Engineer: The target is glutamyl-tRNA amidotransferase from Burkholderia ubonensis, or possibly one domain of it, and the binder is a nanobody.

Target sequence: MTTLIERIRQDALAARKARETEKGTFLITLLAEAAKVGKDDGNRESTDAEVTAVIKKFIKNTDETLRALGDKAPESRARLEAELAILQAYLPRQATEDEVRASVARYVAELLERNPKQMGVVMGKLNAEFDGNFDKGLASKLVKEALAG

Starting nanobody: QVQLQESGGGLVAAGGSLRLSCAASGNISRFGSLGWYRQAPGKERELVASIIGRNITQYADSVKGRFTISRDNAKNTVYLAMASLKPEDTAVYYCAARELSLSGSGGRLGVKYTYWGQGTQVTVSS

Co-folded model of the target and the binder:
């Protein structure tokens, strides 16, 4: 029932009440960026999909910063790692490589004929099963390999 | 208190492969990051690979494309698959699990505790 943006807002308030200052500041920043999407588009509430996209952008930017830091600035690295963990808790679970492999094997085995033109069929079944929450590059590679064999 | 135990080290020829395992005595899904570090003789311990949060992976430039970190939460085990090994990969490899701090002293984000394994030796001969 609670929207994703409302959940973030509630978590920011809870962090402030618990004197988790850095977490609270971080969540307020995330909330502001998430809210901006709907505000800029008709002054409405941002949808869960729009908020998820903002979260994914934050993750991408933080990941890039961590790669640039390497082992340098260990306190900054530790803070960014904590921020990534917070962000990922808002996202739906992503299917593991093992889960994708098992489903690919099952869907390919269900085909009447195995040929490369059935890539889209298998990818569509994967998308329906996992609601798009899987590594599409990995899945495409696994499907291609399974159809060729 | 969590105990970490590495296994899978040993002597291997250059170009070869090894798979390190790190068995934890407790639930690894509670850690904010899981990682592998290494220390060659006379050098400081360095980060090799880490999993941050659910599934974000990072690698040292020297091992990128050759090493893969993974985990199995059901078995409470972290893995490091090492391929195309080079003599400069020779080191003691340590598993680490990092408990994140989201509160506490001064309201700071960061690492609360790091738990370390005892290490496993990897030696790559030319």
């Amino acid at each position: 029932m609670t929207t994703l943006i409302e959940r973030i807002r509630q978590d920011a308030l809870a962090a402030r009440k618990a004197r988790e200052t850095e977490k609270g500041t971080f969540l307020i920043t995330l909330l502001a960026e998430a809210a901006k999407v709907g505000k800029d588009d008709g002054n409405r509430e941002s949808t869960d999909a729009e908020v998820t996209a903002v979260i994914k952008k934050f993750i991408k930017n933080t990941d890039e910063t961590l790669r640039a830091l390497g082992d340098k600035a260990p306190e900054s690295r530790a803070r960014l790692e904590a921020e990534l963990a917070i962000l990922q808790a808002y996202l739906p679970r992503q299917a593991t490589e093992d889960e994708v492999r098992a489903s690919v094997a099952r869907y390919v085995a269900e085909l009447l004929e195995r040929n490369p033109k059935q890539m889209g069929v298998v990818m569509g079944k994967l998308n329906a099963e996992f609601d798009g929450n899987f590594d599409k590059g990995l899945a495409s590679k696994l499907v291609k390999e399974a159809l060729a064999g | 208190q969590v105990q970490l135990q590495e296994s899978g080290g040993g002597l291997v020829a250059a170009g070869g492969s090894l798979r390190l395992s790190c068995a934890a005595s407790g639930n690894i899904s509670r850690f904010g990051s899981l990682g592998w570090y290494r220390q060659a003789p006379g050098k400081e311990r360095e980060l090799v690979a880490s999993i941050i949060g659910r599934n974000i992976t990072q690698y040292a430039d020297s091992v990128k494309g050759r090493f893969t970190i993974s985990r199995d939460n059901a078995k409470n085990t972290v893995y490091l698959a090492m391929a195309s090994l080079k003599p400069e990969d020779t080191a003691v490899y340590y598993c680490a699990a990092r408990e994140l701090s989201l509160s506490g002293s001064g309201g700071r984000l960061g690492v609360k505790y790091t738990y370390w394994g005892q290490g496993t030796q990897v030696t790559v001969s030319s």

Where does the nanobody sit?

Analyst: On a mostly helical surface with adjoining loops. Numbering sequentially along each chain, CDR2 lies against target Asp63, Leu84 and Gln88, while CDR3 reaches from target Glu81 and Ala82 to Glu22. Every structure and binding effect here is a prediction, as none of these nanobodies has been made or assayed.

Engineer: The starting design is our incumbent, and each step makes one replacement in the best design so far. What does Gln58 to Asn do in CDR2?

Analyst: It is predicted to weaken binding greatly. Gln58 hydrogen-bonds to target Asp63 and rests against Leu66. Asparagine has the same amide on a shorter arm, so it may fall short, but the variant has no reliable pose to confirm that.

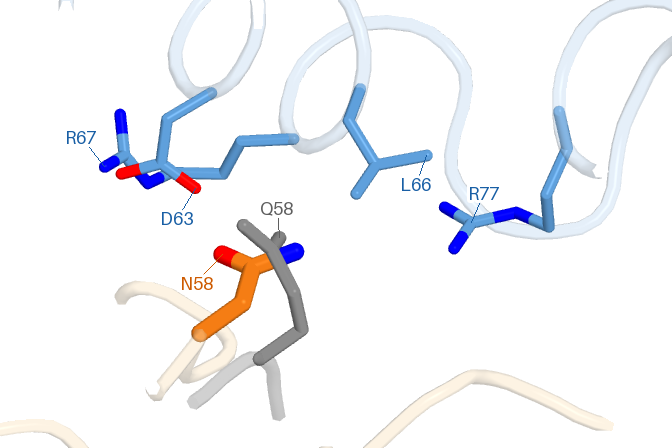
Gln58 to Asn, with the old side chain gray, the new one orange, and target Asp63, Leu66, Arg67 and Arg77 blue. Each close-up shows one of several predicted models, with close polar atoms joined by dashes; the description keeps to bonds found in a majority of the models.

Engineer: And Leu109 to Arg, in CDR3?

Analyst: That is computed to be unfavorable. Leu109 nestles among target Glu22, Lys23, Arg79, Ala82 and Ile86, with a backbone hydrogen bond to Glu22. A long, positive side chain may sit poorly beside that lysine and arginine, though the variant's placement is uncertain.

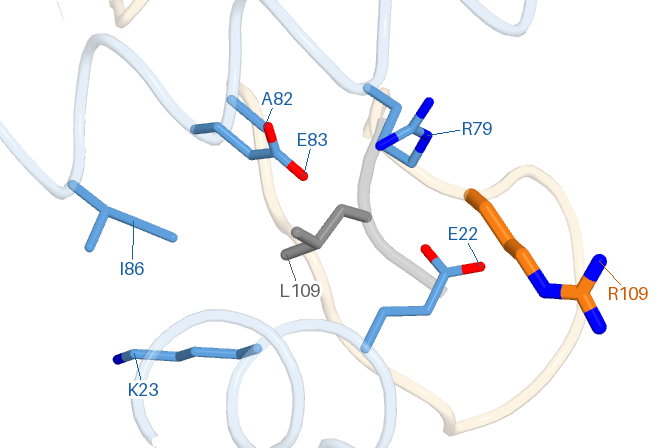
Leu109 to Arg, laid onto the earlier pose, with target Glu22, Lys23, Arg79, Ala82 and Ile86.

Engineer: What about Asn55 to Phe, in CDR2?

Analyst: It is predicted to strengthen binding and becomes the incumbent. Asparagine's hydrogen bond to target Gln94 gives way to a ring lying against Gln88, Leu91 and Gln94, while the backbone bond to Gln88 stays. Binder Ile56 gains its own backbone bond to target Gln88 but leaves Leu84. Covering this patch seems worth more than the polar contact.

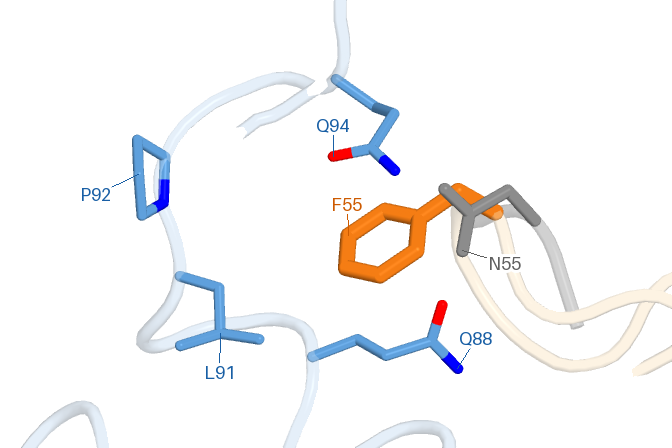
Asn55 to Phe, with target Gln88, Leu91, Pro92 and Gln94.

Engineer: Suppose we take Phe55 to Trp.

Analyst: The replacement is predicted to boost binding greatly, and it is carried forward. The larger ring keeps phenylalanine's partners and reaches target Arg93, plausibly burying more of that loop. Binder Arg54 moves its packing from target Gln88 to Arg93, binder Tyr59 and Thr68 engage target Asp98, and binder Ile56 gives up its new backbone bond.

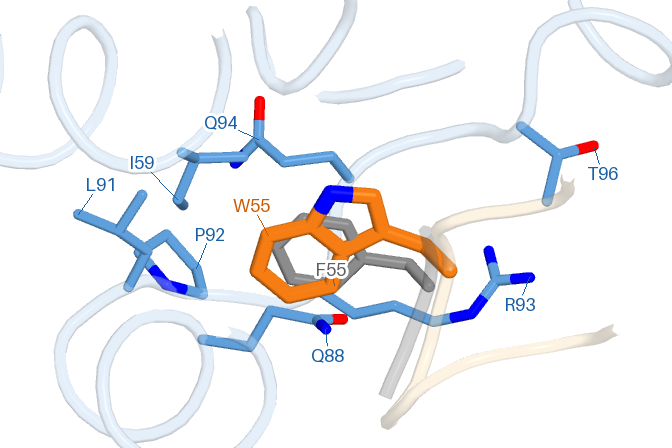
Phe55 to Trp, with target Gln88, Leu91, Arg93 and Gln94.

Engineer: How does Gln58 to Val compare with that incumbent?

Analyst: It is computed to be highly unfavorable. Gln58 now hydrogen-bonds to the side chain and backbone of target Asp63 and lies along Leu66 and Arg67. Valine only grazes the area, and binder Arg54 loses its packing against target Arg93. Together with the asparagine result, this suggests the position needs both reach and a polar tip.

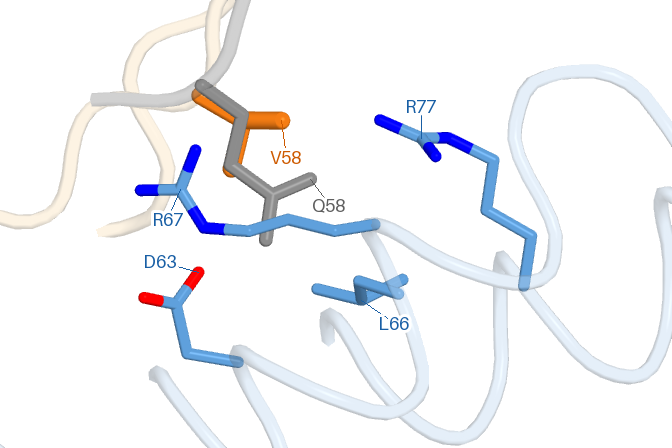
Gln58 to Val, with target Asp63, Leu66, Arg67 and Arg77.

Engineer: What happens with Trp55 to Ser?

Analyst: Binding is predicted to diminish sharply, so tryptophan stays. Serine keeps the backbone bond to target Gln88 and adds a side-chain bond, but the ring's packing is gone. Binder Thr57 and Gln58 also lose contacts with target Arg67, and binder Tyr59 its bond to target Asp98. A hydrogen bond apparently cannot replace a broad aromatic face here.

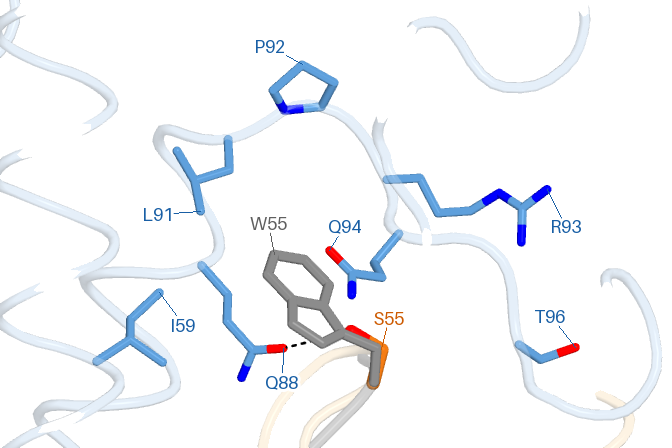
Trp55 to Ser, with target Gln88, Leu91, Arg93 and Gln94.

Engineer: The next step is Leu109 to Asn.

Analyst: Predicted binding is about the same, and the incumbent stands. Asparagine retains only the packing against target Glu22, and binder Leu47 and Gln58 lose some contacts. However, binder Leu102 gains target Lys23, Phe26 and Glu83, which may compensate. Arginine's penalty thus looks more like a matter of size or charge than of losing leucine.

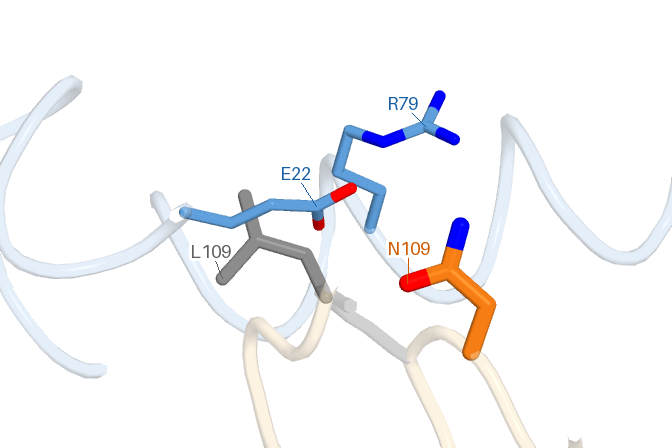
Leu109 to Asn, with the old binder laid onto the new pose beside target Glu22 and Arg79.

Engineer: And Leu100 to Pro, also in CDR3?

Analyst: That is predicted to weaken binding severely. Leucine leans on target Glu81, whereas proline makes no lasting contact, and the backbone bond from framework Leu47 to target Asp71 disappears. Proline also restricts the backbone, which might distort the loop.

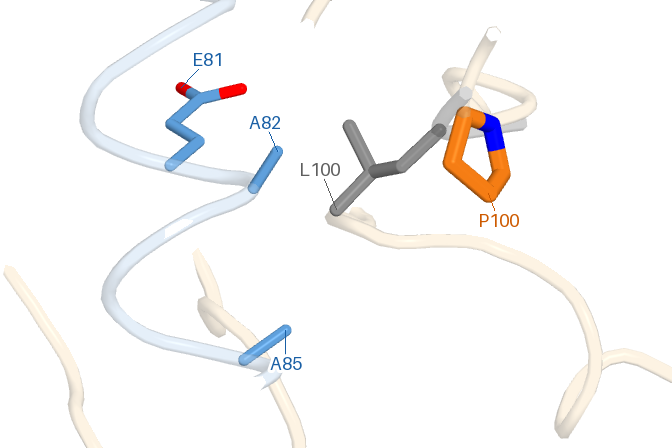
Leu100 to Pro, with target Glu81, Ala82 and Ala85.

Engineer: Further along that loop, what does Gly107 to Asp do?

Analyst: It is computed to be roughly neutral and is not kept. Glycine's backbone bonds to the backbone of target Glu22, while aspartate merely brushes Arg19, Thr21 and Glu22. That bond appears dispensable.

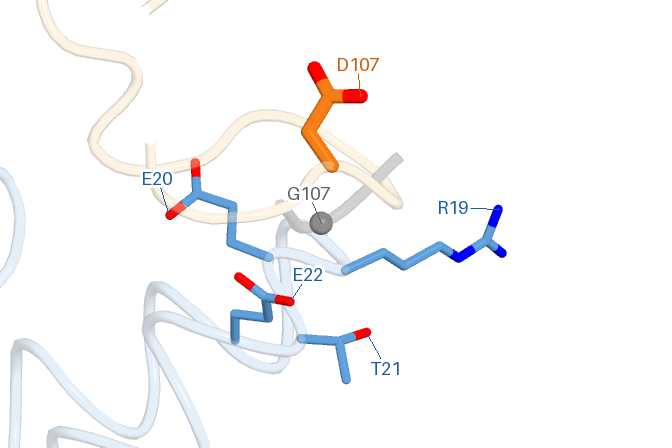
Gly107 to Asp, with target Arg19, Glu20, Thr21 and Glu22.

Engineer: How about Ser103 to Gly, nearby?

Analyst: Predicted binding hardly moves, so serine remains. It rests against target Glu20, and glycine only skims Arg19 and Glu20, which suggests this side chain contributes little.

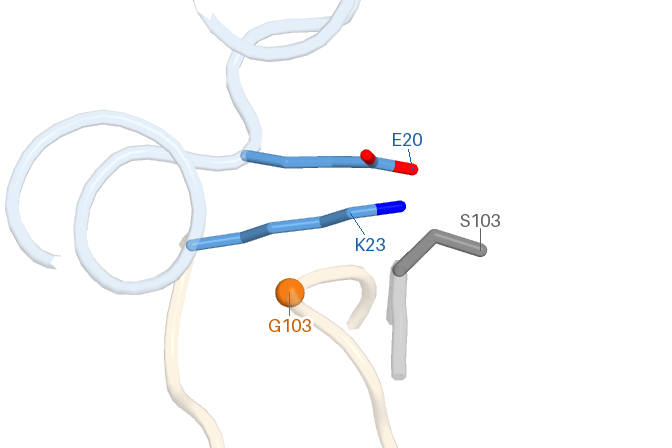
Ser103 to Gly, with target Glu20 and Lys23.

Engineer: Back in CDR2, what about Arg54 to Tyr?

Analyst: This is predicted to diminish binding greatly. Arg54 hydrogen-bonds to the target backbone at Gln88 and Leu91 and lies against Arg93. Tyrosine finds no stable partner and the pose shifts, with binder Trp55 losing target Leu91 and binder Leu109 losing target Ala82. Arginine's flexible reach and hydrogen-bond donors probably suit backbone carbonyls in a way a stiff phenol cannot.

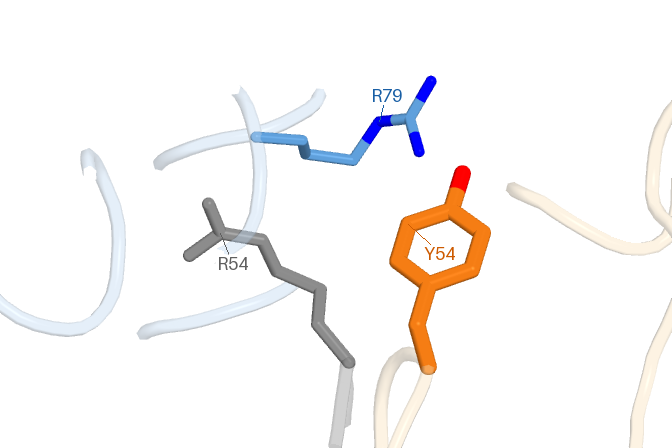
Arg54 to Tyr, with the old binder laid onto the new pose beside target Arg79.

Engineer: And Ile52 to Met, in the same loop?

Analyst: No real change is predicted, and the incumbent holds. Methionine preserves the packing against target Glu81 and Leu84 and the backbone bond to Gln88, and adds Leu66. Binder Gln58 trades its bonds to target Asp63 and packing against Leu66 for a bond to the Leu66 backbone, while binder Ile56 meets target Asp63. The gains and losses may cancel.

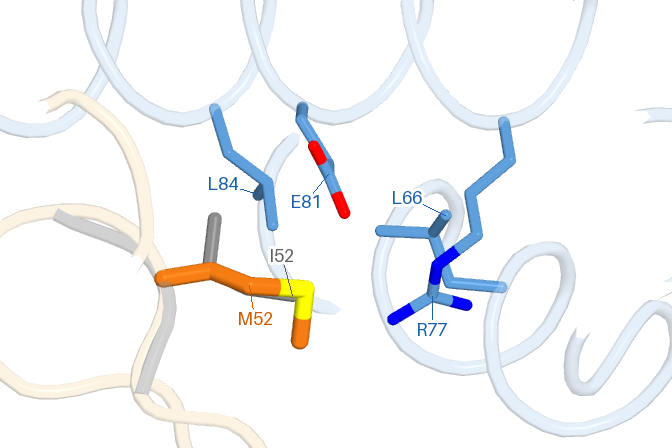
Ile52 to Met, with target Leu66, Arg77, Glu81 and Leu84.

Engineer: Next door, what comes of Gly53 to Leu?

Analyst: It is computed to be strongly unfavorable. Glycine scarcely meets target Gln88. With leucine the nanobody takes a different pose, placing the new side chain against target Phe26, Thr29 and Phe58. The original arrangement may have no room for it.

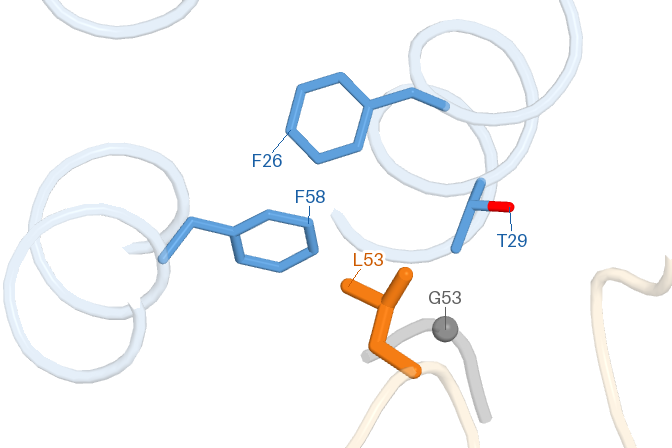
Gly53 to Leu, with the old binder laid onto the new pose beside target Phe26, Thr29 and Phe58.

Engineer: And Gly53 to Asn?

Analyst: Binding is predicted to weaken greatly. Asparagine touches target Ala85 and hydrogen-bonds to its backbone, so the contacts alone don't explain the loss. Perhaps the loop needs a backbone shape that glycine adopts most easily.

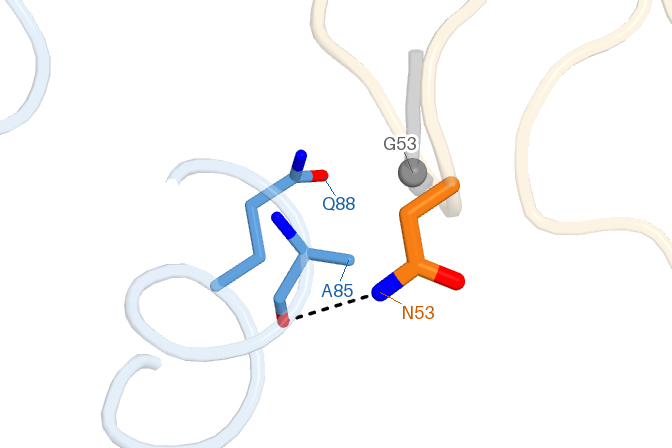
Gly53 to Asn, with target Ala85 and Gln88.

Engineer: In CDR1, what does Ser33 to Gln do?

Analyst: That step is computed to be very unfavorable. Serine sits just within reach of target Glu81. Glutamine might crowd the spot, but without a dependable pose that remains a guess.

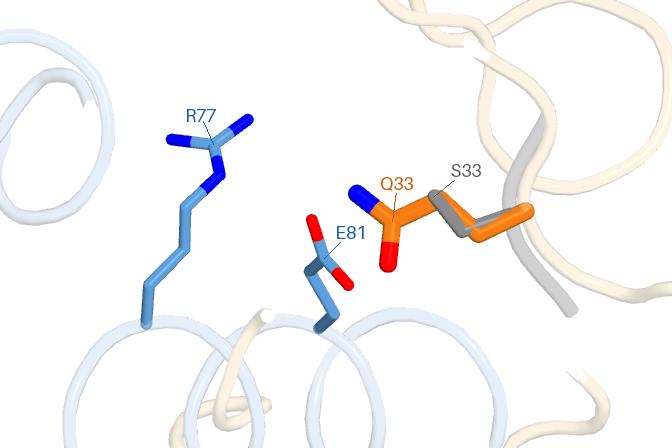
Ser33 to Gln, laid onto the earlier pose, with target Arg77 and Glu81.

Engineer: What about Gly53 to Arg?

Analyst: It is predicted to diminish binding sharply. Arginine settles against target Ala85 and Gln88, while binder Gln58 loses its bond to the backbone of target Asp63. Nonpolar, polar and charged replacements all fare badly, pointing to a need for glycine's small size or flexibility.

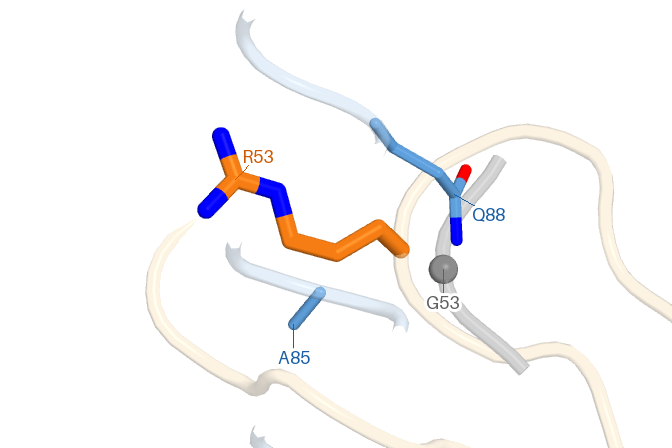
Gly53 to Arg, with target Ala85 and Gln88.

Engineer: And Gly107 to Ala, in CDR3?

Analyst: This is computed to be favorable and joins Trp55 in the incumbent. Alanine gives up the backbone bond to target Glu22 and only lightly meets Arg19 and Glu22, while binder Ser33 gains a hydrogen bond to target Glu81. The local contacts don't explain the gain. A methyl group might steady the loop without the cost of aspartate's charge near the target's glutamates.

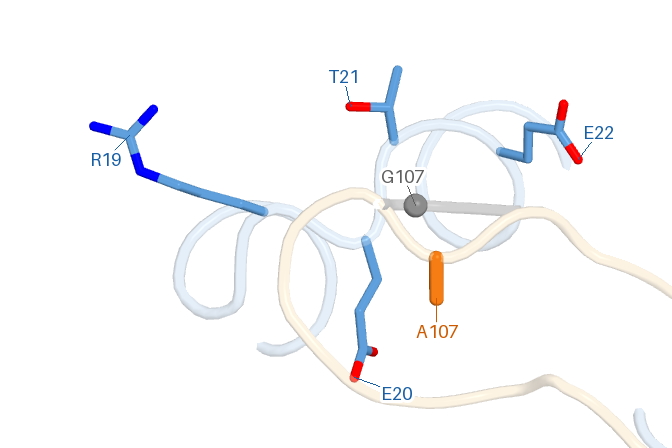
Gly107 to Ala, with target Arg19, Glu20, Thr21 and Glu22.

Engineer: How does Leu100 to Phe fare against that design?

Analyst: Predicted binding is essentially unchanged, so leucine stays. The ring keeps target Glu81 and Ala82 and adds Ala85. That may be offset as binder Ser33 loses its bond to target Glu81 and binder Gln58 its packing against target Leu66.

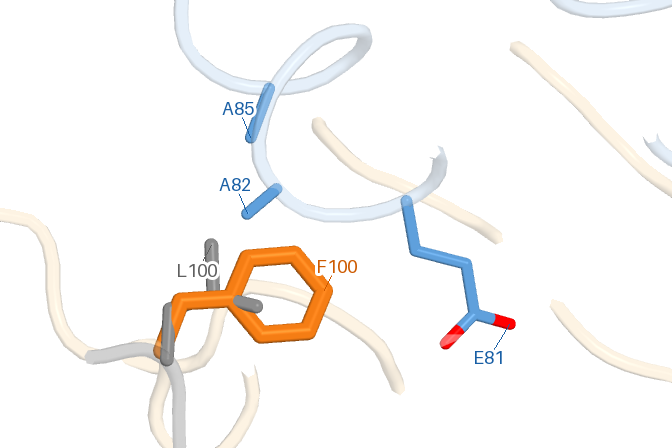
Leu100 to Phe, with target Glu81, Ala82 and Ala85.

Engineer: Which design comes out best overall?

Analyst: The one carrying Asn55 to Trp and Gly107 to Ala. Together they are predicted to strengthen binding greatly over the start, with a confidently modelled interface.

Final nanobody: QVQLQESGGGLVAAGGSLRLSCAASGNISRFGSLGWYRQAPGKERELVASIIGRWITQYADSVKGRFTISRDNAKNTVYLAMASLKPEDTAVYYCAARELSLSGSGARLGVKYTYWGQGTQVTVSS

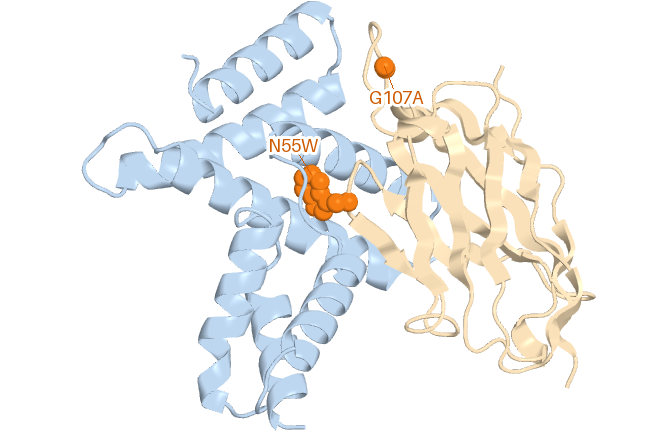
The final complex, with the target pale blue, the binder pale orange, and the side chains of binder Trp55 and Ala107 as orange spheres.

Engineer: So what does this target want from a binder?

Analyst: The predictions favor an interface anchored by CDR2. That means a large aromatic at binder position 55, tryptophan best among those tried, covering target Gln88, Leu91, Arg93 and Gln94. It also means arginine at 54 to bond with the target backbone, glutamine at 58 to reach target Asp63, and glycine at 53. Position 52 accepts isoleucine or methionine.

CDR3 appears more forgiving. The predictions favor alanine at 107 and a sizeable hydrophobic side chain at 100, against target Glu81 and Ala82, and they tolerate glycine at 103 and asparagine at 109. They argue against serine at 55, tyrosine at 54, shorter side chains at 58, added bulk at 53, glutamine at 33, proline at 100 and arginine at 109.